Designing a minibinder against a RING-type domain-containing protein

The surface our binder covers consists of an exposed strand and neighboring helices, with hydrophobic side chains bordered by charged ones. It belongs to a RING-type domain-containing protein from Eumetazoa. The 71-residue binder pairs its first strand with the target's strand and rests its sheet and second helix against the helices. All structures and changes in binding here come from computation, not measurement.

Target sequence: MHIDMLMERRIKLEALNNHIICTICQGYLIDATTVTECLHTFCKSCLVKHLEENNTCPTCQQVIHQSHPLNYISFDRTMQDIVYKLVPELQDSEFLEQTTVVGYFPTP

Starting binder: QYKYKENAELIQRIKIEGISRAKKGRYIADVEIYRYKRKDGKEMVLLDIDGFEILQNKREYLRFLRMLESN

A model of the two together, with the target as the first chain:
């Protein structure tokens, strides 16, 4: 590293929340699914449900596709990997919720 | 394991801080951003989060930059 021009930036995680939270459910992204045209990302279940009655991106209101919007969304592994690395509790919380929900545990 | 970094130029270091219940305190993730040129000259971006490498195309990189600039 020969150049002292590289500045280390310090960023609070909460400042990134607007980009890693699904605006439909207000939770962190689960099965992050991106509208390929505009790159806005939502939980898979949330976006699929929204598209049952709408053909627009919930964030920017662009029409995704007139008649086949589900063909223009896809799983976003890059975004999901970023979310899991920035919010590691999400993986633990999802695991714990699947195994520790009171009154609804799967058999041990 | 580190083959992308061998042909990449570091352009930015970022520390992300916050409070994590899983880590019982202050969370810090070390992020490094590298410029990576393919043999055909196409420019890509390598995102390294605590040693985990994520290769991004131009659109994904610009999206990531917008995430960083919203603060």
């Amino acid at each position: 590293m020969h150049i002292d021009m590289l500045m280390e930036r310090r960023i609070k995680l909460e400042a990134l929340n607007n980009h890693i939270i699904c605006t439909i459910c207000q939770g962190y992204l689960i099965d992050a699914t991106t509208v390929t045209e505009c790159l806005h990302t939502f939980c898979k279940s949330c976006l699929v449900k929204h598209l049952e009655e709408n053909n627009t991106c919930p964030t920017c209101q662009q029409v995704i596709h007139q008649s086949h919007p589900l063909n223009y969304i896809s799983f976003d592994r890059t975004m999901q990997d970023i979310v899991y690395k920035l919010v590691p509790e999400l993986q633990d919380s999802e695991f714990l919720e699947q195994t520790t929900v009171v009154g609804y545990f799967p058999t041990p | 394991q580190y083959k992308y970094k061998e042909n990449a130029e570091l352009i930015q270091r970022i520390k992300i801080e916050g409070i994590s219940r899983a880590k019982k305190g202050r969370y810090i993730a070390d992020v490094e951003i590298y410029r990576y040129k393919r043999k055909d000259g196409k420019e890509m971006v390598l995102l390294d989060i605590d040693g985990f490498e994520i290769l991004q195309n131009k659109r994904e990189y610009l999206r990531f930059l917008r995430m960083l600039e919203s603060n």

Edited positions always belong to the binder. Each variant is compared with the parent sequence, meaning the best design so far, and its edits carry forward only if it replaces that sequence.

1. Problem: We change I to L at position 16, which touches target L13 and L16, and R to K at position 59, which touches target L39 and hydrogen-bonds to the T36 and E37 backbone. True or false: the binder is predicted to bind less well than the parent sequence. Solution: True. The leucine trades target L13 for I11, and the lysine keeps only L39. Isoleucine's branching may suit the strand better, but neither edit is tested alone.

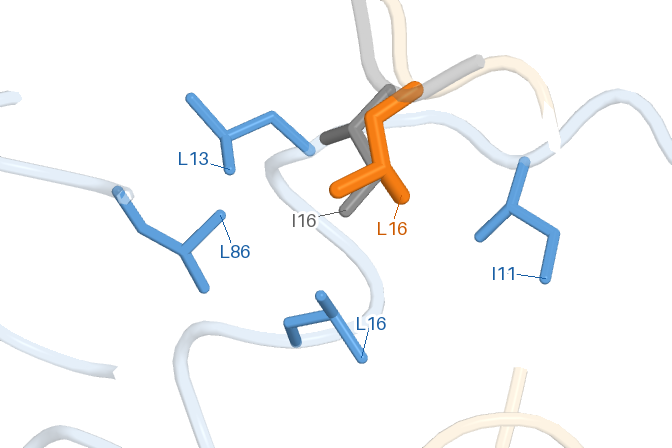
I to L at position 16, with the old side chain gray, the new one orange, and target I11, L13, L16 and L86 blue. The close-ups each come from a single predicted structure, whose polar contacts are dashed; a bond that most other predictions lack is treated as absent in the text.

2. Problem: Take Q to A at position 12, R to K at 59 and N to Q at 71. The old residues meet target M7 and R9; T36, E37 and L39; and A15, respectively. What is the expected affinity change? Solution: A decrease. Alanine makes no lasting contact, lysine keeps only target L39, and glutamine grazes I11 and A15. Binder L10 and L47 also lose their packing. Position 12 may need enough length to reach target R9.

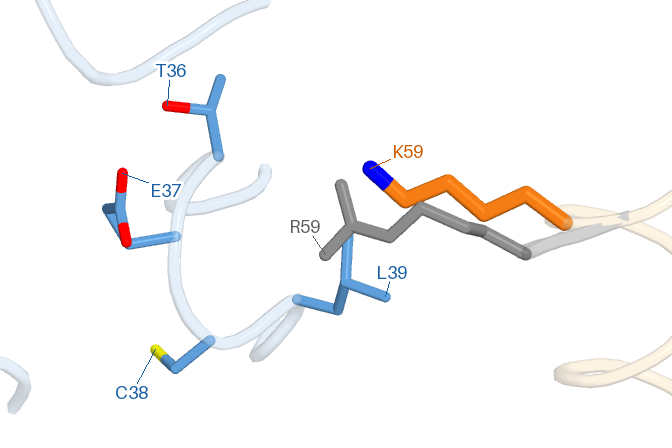
R to K at position 59, beside target T36, E37, C38 and L39.

3. Problem: Binder Q56 and E60 both lie against target T78, and E60 hydrogen-bonds to it near the like-charged target D76. Describe binding with Q to S at position 56 and E to D at 60. Solution: The variant is predicted to bind more weakly than the parent sequence. Serine scarcely reaches T78, while aspartate retains glutamate's contacts. Shortening these side chains may shift the binder, since contacts change elsewhere too, but no clear cause emerges.

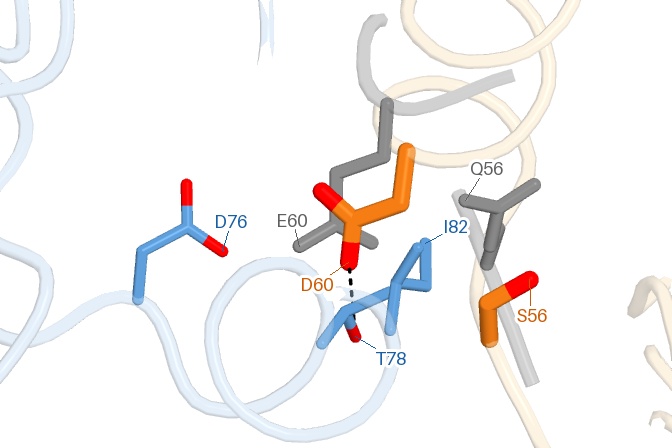
E to D at position 60 and Q to S at 56, with target D76, T78 and I82.

4. Problem: Binder E17 pairs with the target strand and forms a salt bridge to R10, F52 rests on target D81 and K85, and L68 meets target R9 and I11. Do E to N at position 17, F to M at 52 and L to H at 68 render the binder less effective? Solution: Yes, far less effective by prediction. No reliable bound arrangement emerges, so new contacts cannot be read. Losing an aromatic ring and placing polar histidine beside target I11 could both contribute.

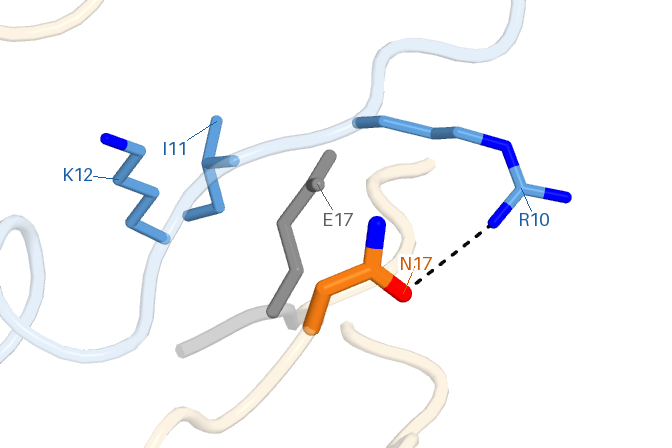
E to N at position 17, with target R10, I11 and K12.

5. Problem: Consider Q to E at position 12, A to L at 29 and K to I at 42. Only the glutamine has steady contacts, with target R9 and the M7 backbone. True or false: the binder no longer binds as well as the parent sequence. Solution: False; it is predicted to bind better, and this variant becomes the parent sequence. Binder E12 forms a salt bridge with target R9, L29 reaches target L86, and I42 stays out of contact. The charge pair and added hydrophobic packing plausibly outweigh losses elsewhere, including binder E17's salt bridge, though we cannot divide the credit.

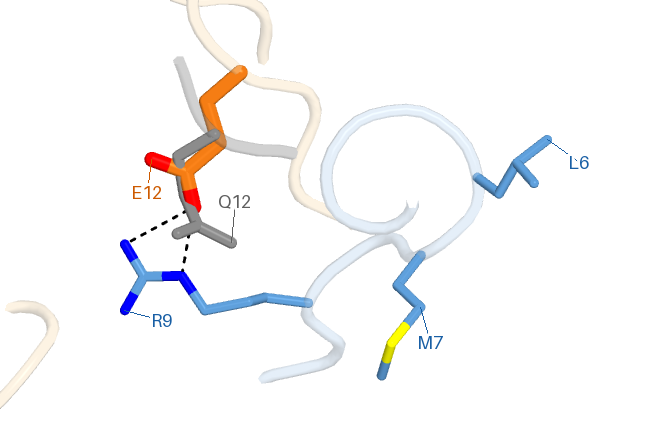
Q to E at position 12, with target L6, M7 and R9.

6. Problem: Binder E12 pairs with target R9, R21 has a backbone hydrogen bond with target E89, and E60 bonds to target T78. What affinity change is expected from E to N at position 12, R to K at 21 and E to Q at 60? Solution: A decrease. Lysine preserves the backbone bond, but asparagine only brushes target L6 and M7, and glutamine only brushes D76 and T78. Losing the two glutamates' interactions is the likely cost.

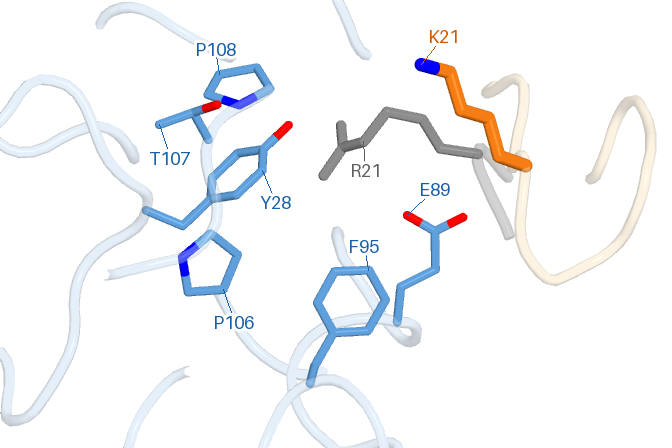
R to K at position 21, with target residues including E89, F95 and P106.

7. Problem: Binder K15 lies along the target strand against E8 and R10, S20 hydrogen-bonds to target E89, and binder E69 grazes target R9. Describe binding with K to R at position 15, S to T at 20 and E to N at 69. Solution: Modelled binding is far weaker. Arginine gains a salt bridge to target E8 but sits near positive R10, while threonine bonds to E89 and asparagine to R9. Binder R21 and A22 lose their backbone bonds with E89. Repulsion and a disturbed loop may outweigh the gains.

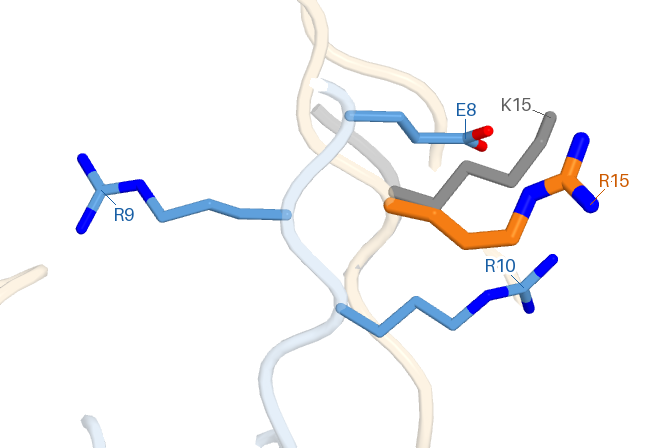
K to R at position 15, with target E8, R9 and R10.

8. Problem: Binder Q56 touches target T78, while R63 forms a salt bridge with target D76 and leans on M79. Do Q to Y at position 56 and R to Q at 63 make the binder less effective? Solution: Yes, predicted binding falls sharply. Tyrosine still touches T78, but glutamine makes no stable contact, and binder F52 and I54 lose some packing. The missing salt bridge is a likely cause, although tyrosine's bulk may contribute.

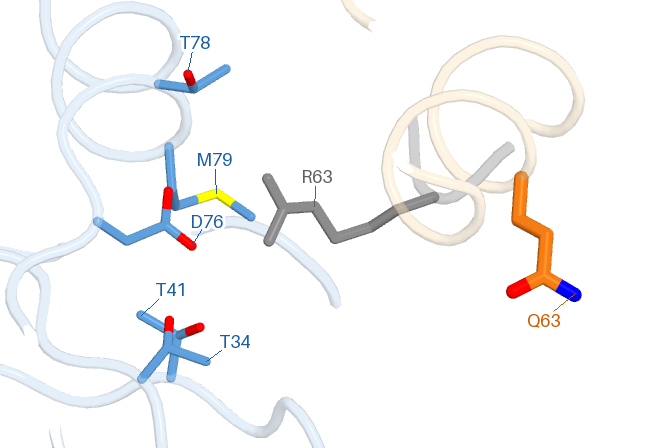
R to Q at position 63, with target T34, T41, D76, T78 and M79.

9. Problem: We change E to K at position 17, whose backbone pairs with target I11 and L13, and S to A at 20, which bonds to target E89. True or false: the variant falls short of the parent sequence. Solution: True, it is predicted to bind far less well, and it cannot be placed confidently on the target. Lysine may repel target R10, and alanine lacks a hydroxyl to offer E89.

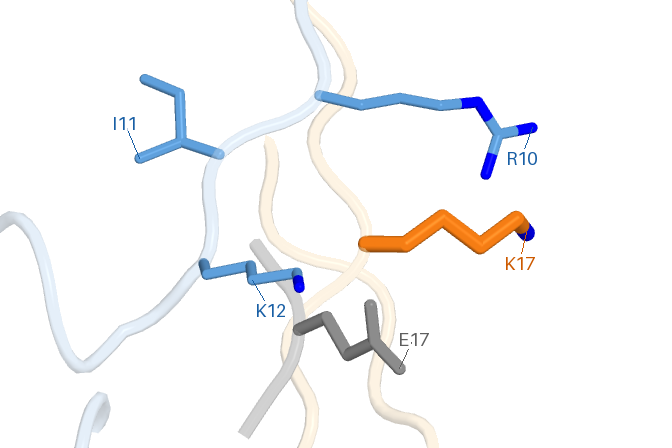
E to K at position 17, laid onto the parent sequence's pose, with target R10, I11 and K12.

10. Problem: Now take only R to K at position 21 and E to Q at 60, where the old residues bond with target E89 and T78, respectively. What is the expected affinity change? Solution: A decrease, even with binder E12 intact. Lysine keeps the backbone bond, whereas glutamine touches T78 without hydrogen-bonding to it. That makes position 60 the likelier cause.

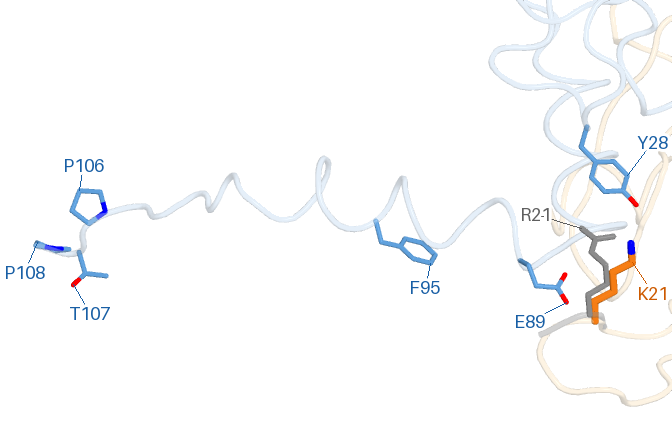
R to K at position 21, near target Y28, E89, F95 and P106.

11. Problem: Binder I16 touches target L13 and L16, binder L29 touches target L86, and binder L68 touches target I11. Describe binding with I to V at position 16, L to D at 29 and L to W at 68. Solution: It is computed to be weaker. Valine contacts target I11, L13 and L16, tryptophan meets R9 and I82, and aspartate hardly reaches K85 and L86. A charge probably suits L86 poorly, and the large ring may disturb nearby packing.

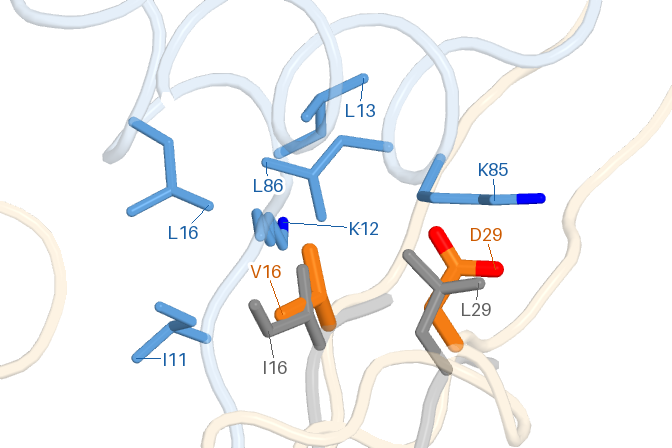
I to V at position 16 and L to D at 29, with target I11, L13, L16, K85 and L86.

12. Problem: Binder G18 grazes target L13, A22 has a backbone bond with target E89, and R59 meets target T36 and L39. Do G to A at position 18, A to D at 22 and R to K at 59 render the binder less effective? Solution: Yes, much less effective in the prediction. Alanine settles against target L13 and lysine keeps L39, but aspartate loses the bond with E89. Repulsion between these two acids is a plausible explanation.

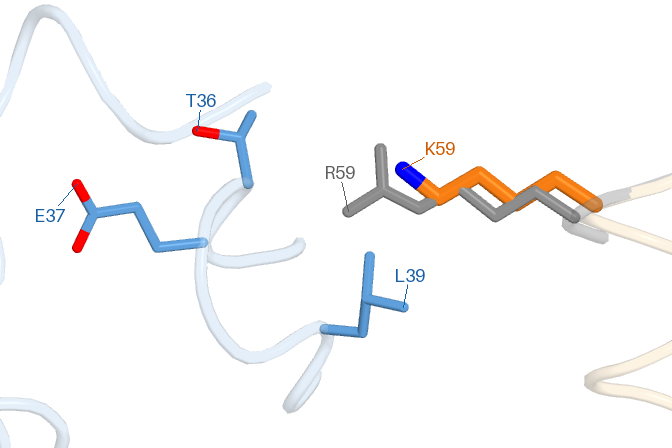
R to K at position 59, with target T36, E37 and L39.

13. Problem: We change Q to L at position 56, which rests on target T78, and R to M at 59, which touches target L39 and bonds to the T36 backbone. True or false: the binder no longer binds as well. Solution: False; predicted binding improves, and both edits join the parent sequence. Leucine only skims T78 and methionine has no steady contact, so new packing does not explain the gain. Binder E60 no longer sits close to target D76, which may ease repulsion.

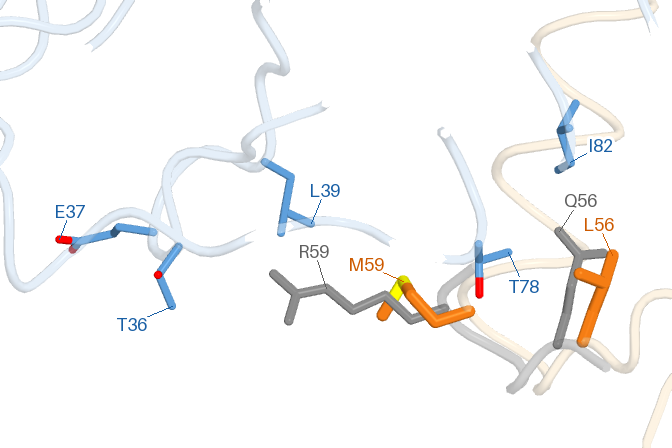
R to M at position 59 and Q to L at 56, with target T36, E37, L39, T78 and I82.

14. Problem: Binder A22 has its backbone bond with target E89, and M59 has no regular partner. What affinity change is expected from A to V at position 22 and M to R at 59? Solution: None to speak of, so the parent sequence stays. Valine keeps the bond and adds packing against E89, and arginine regains target L39. Binder E60 again approaches target D76, perhaps offsetting these gains.

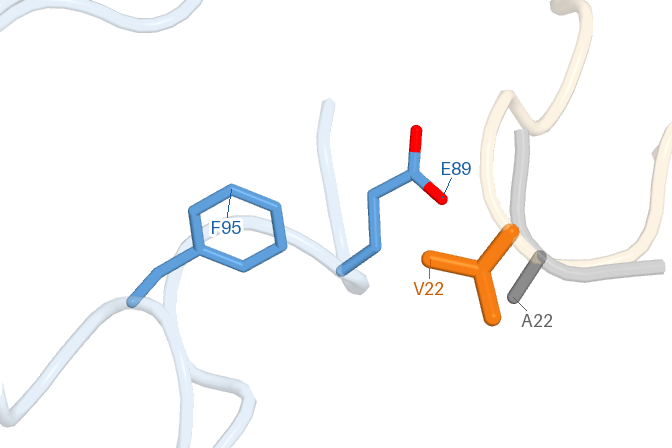
A to V at position 22, with target E89 and F95.

15. Problem: Binder I14 lies against target R9 and I11, and binder I54 against target D81 and I82. Describe binding with I to K at position 14 and I to N at 54. Solution: The variant is predicted to bind far more weakly. Lysine retains only I11, and asparagine just grazes D81. Lost hydrophobic packing and a positive charge beside R9 probably both hurt.

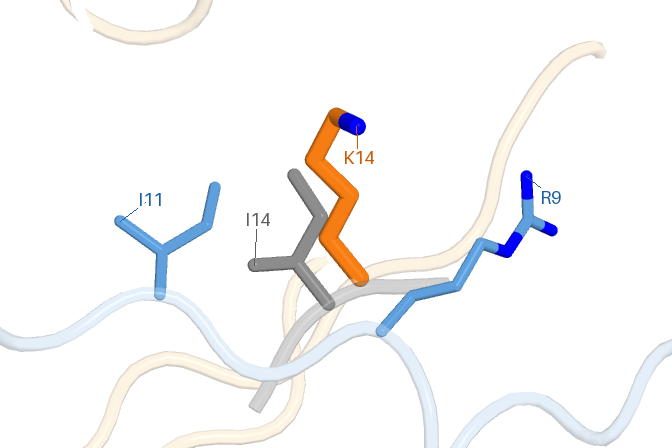
I to K at position 14, with target R9 and I11.

16. Problem: Binder K15 pairs with the target strand and touches E8 and R10, E60 bonds to target T78, and R66 brushes target H19. Do K to E at position 15, E to L at 60 and R to K at 66 make the binder less effective? Solution: Yes, modelled binding weakens. Glutamate keeps the pairing and gains a salt bridge to R10 but leaves E8, leucine touches T78 without bonding, and lysine still brushes H19. Replacing binder E60 may again be costly, despite the new salt bridge.

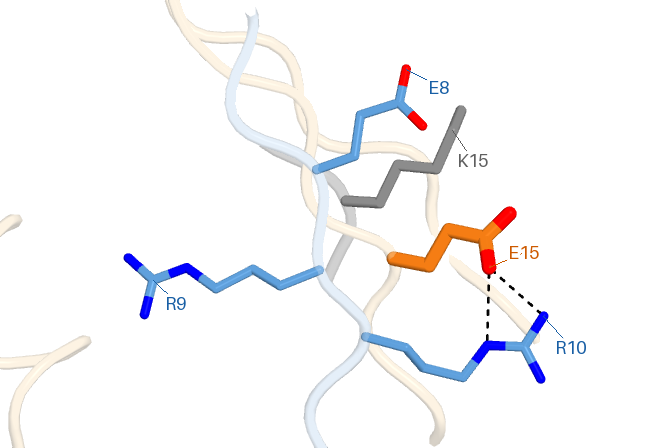
K to E at position 15, with target E8, R9 and R10.

17. Problem: Take R to M at position 13, S to R at 20 and N to Q at 71. The old residues respectively pair with the target R9 backbone, bond to E89, and graze N18 and H19. True or false: this variant binds less well than the parent sequence. Solution: True, far less well by prediction, with no dependable pose to inspect. Arginine might attract target E89, but the site may have room only for something as small as serine.

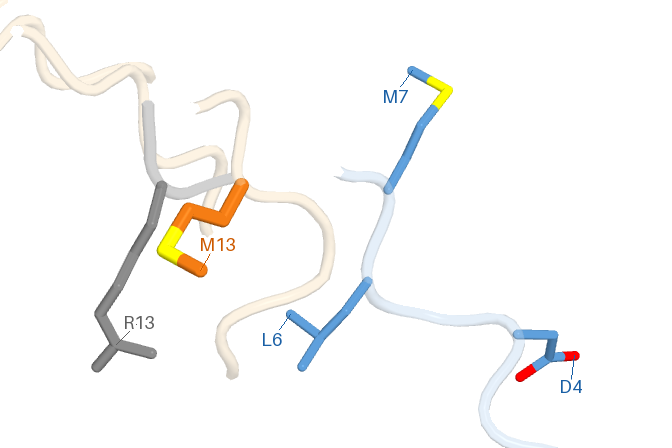
R to M at position 13, with target D4, L6 and M7.

18. Problem: Binder I14 contacts target R9 and I11, and binder I49 contacts target K85. What is the expected affinity change for I to Q at position 14 and I to Y at 49? Solution: A large decrease, with a placement too uncertain to show contacts. Glutamine may cover target I11 poorly, and tyrosine may crowd the target helix.

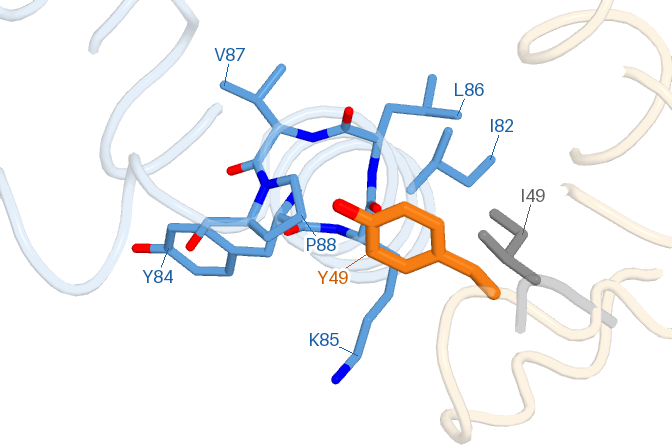
I to Y at position 49, laid onto the parent sequence's pose, with target residues including I82, K85 and L86.

The best design is variant 13, predicted to bind far better than the start. It carries Q to E at position 12, A to L at 29, K to I at 42, Q to L at 56 and R to M at 59.

Final binder: QYKYKENAELIERIKIEGISRAKKGRYILDVEIYRYKRKDGIEMVLLDIDGFEILLNKMEYLRFLRMLESN

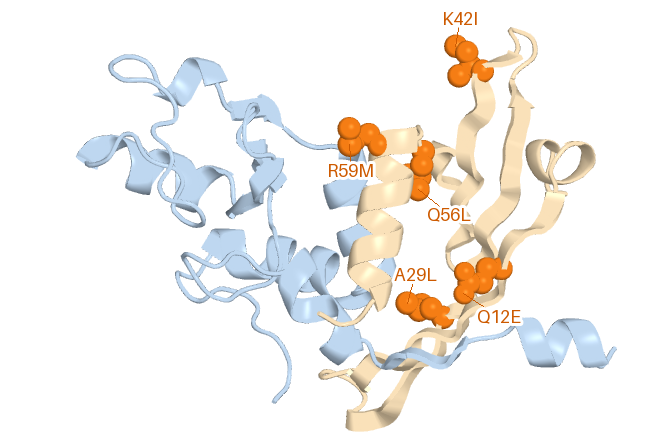
The final complex, with the target pale blue, the binder pale orange, and side chains that differ from the start as orange spheres.

What, then, does this target want? The predictions favor a binder strand whose backbone at positions 13, 15 and 17 pairs with target R9, I11 and L13, with isoleucines at 14 and 16 for packing. They favor hydrophobic binder residues at 29, 47, 49, 52, 54 and 64 over the target helix bearing I82, K85 and L86. Around this core, the preferred polar partners are binder E12 for target R9, S20 for target E89, E60 for target T78 and R63 for target D76. Leucine and methionine together suit binder positions 56 and 59, despite little direct contact.

Because the edits come in groups, each preference remains an inference. With that caution, the predictions argue against polar replacements at binder positions 14, 29 and 54, bulky rings at 49 and 68, arginine at 15 or lysine at 17 near target R10, an acid at 22 near target E89, and replacing binder S20, E60 or R63.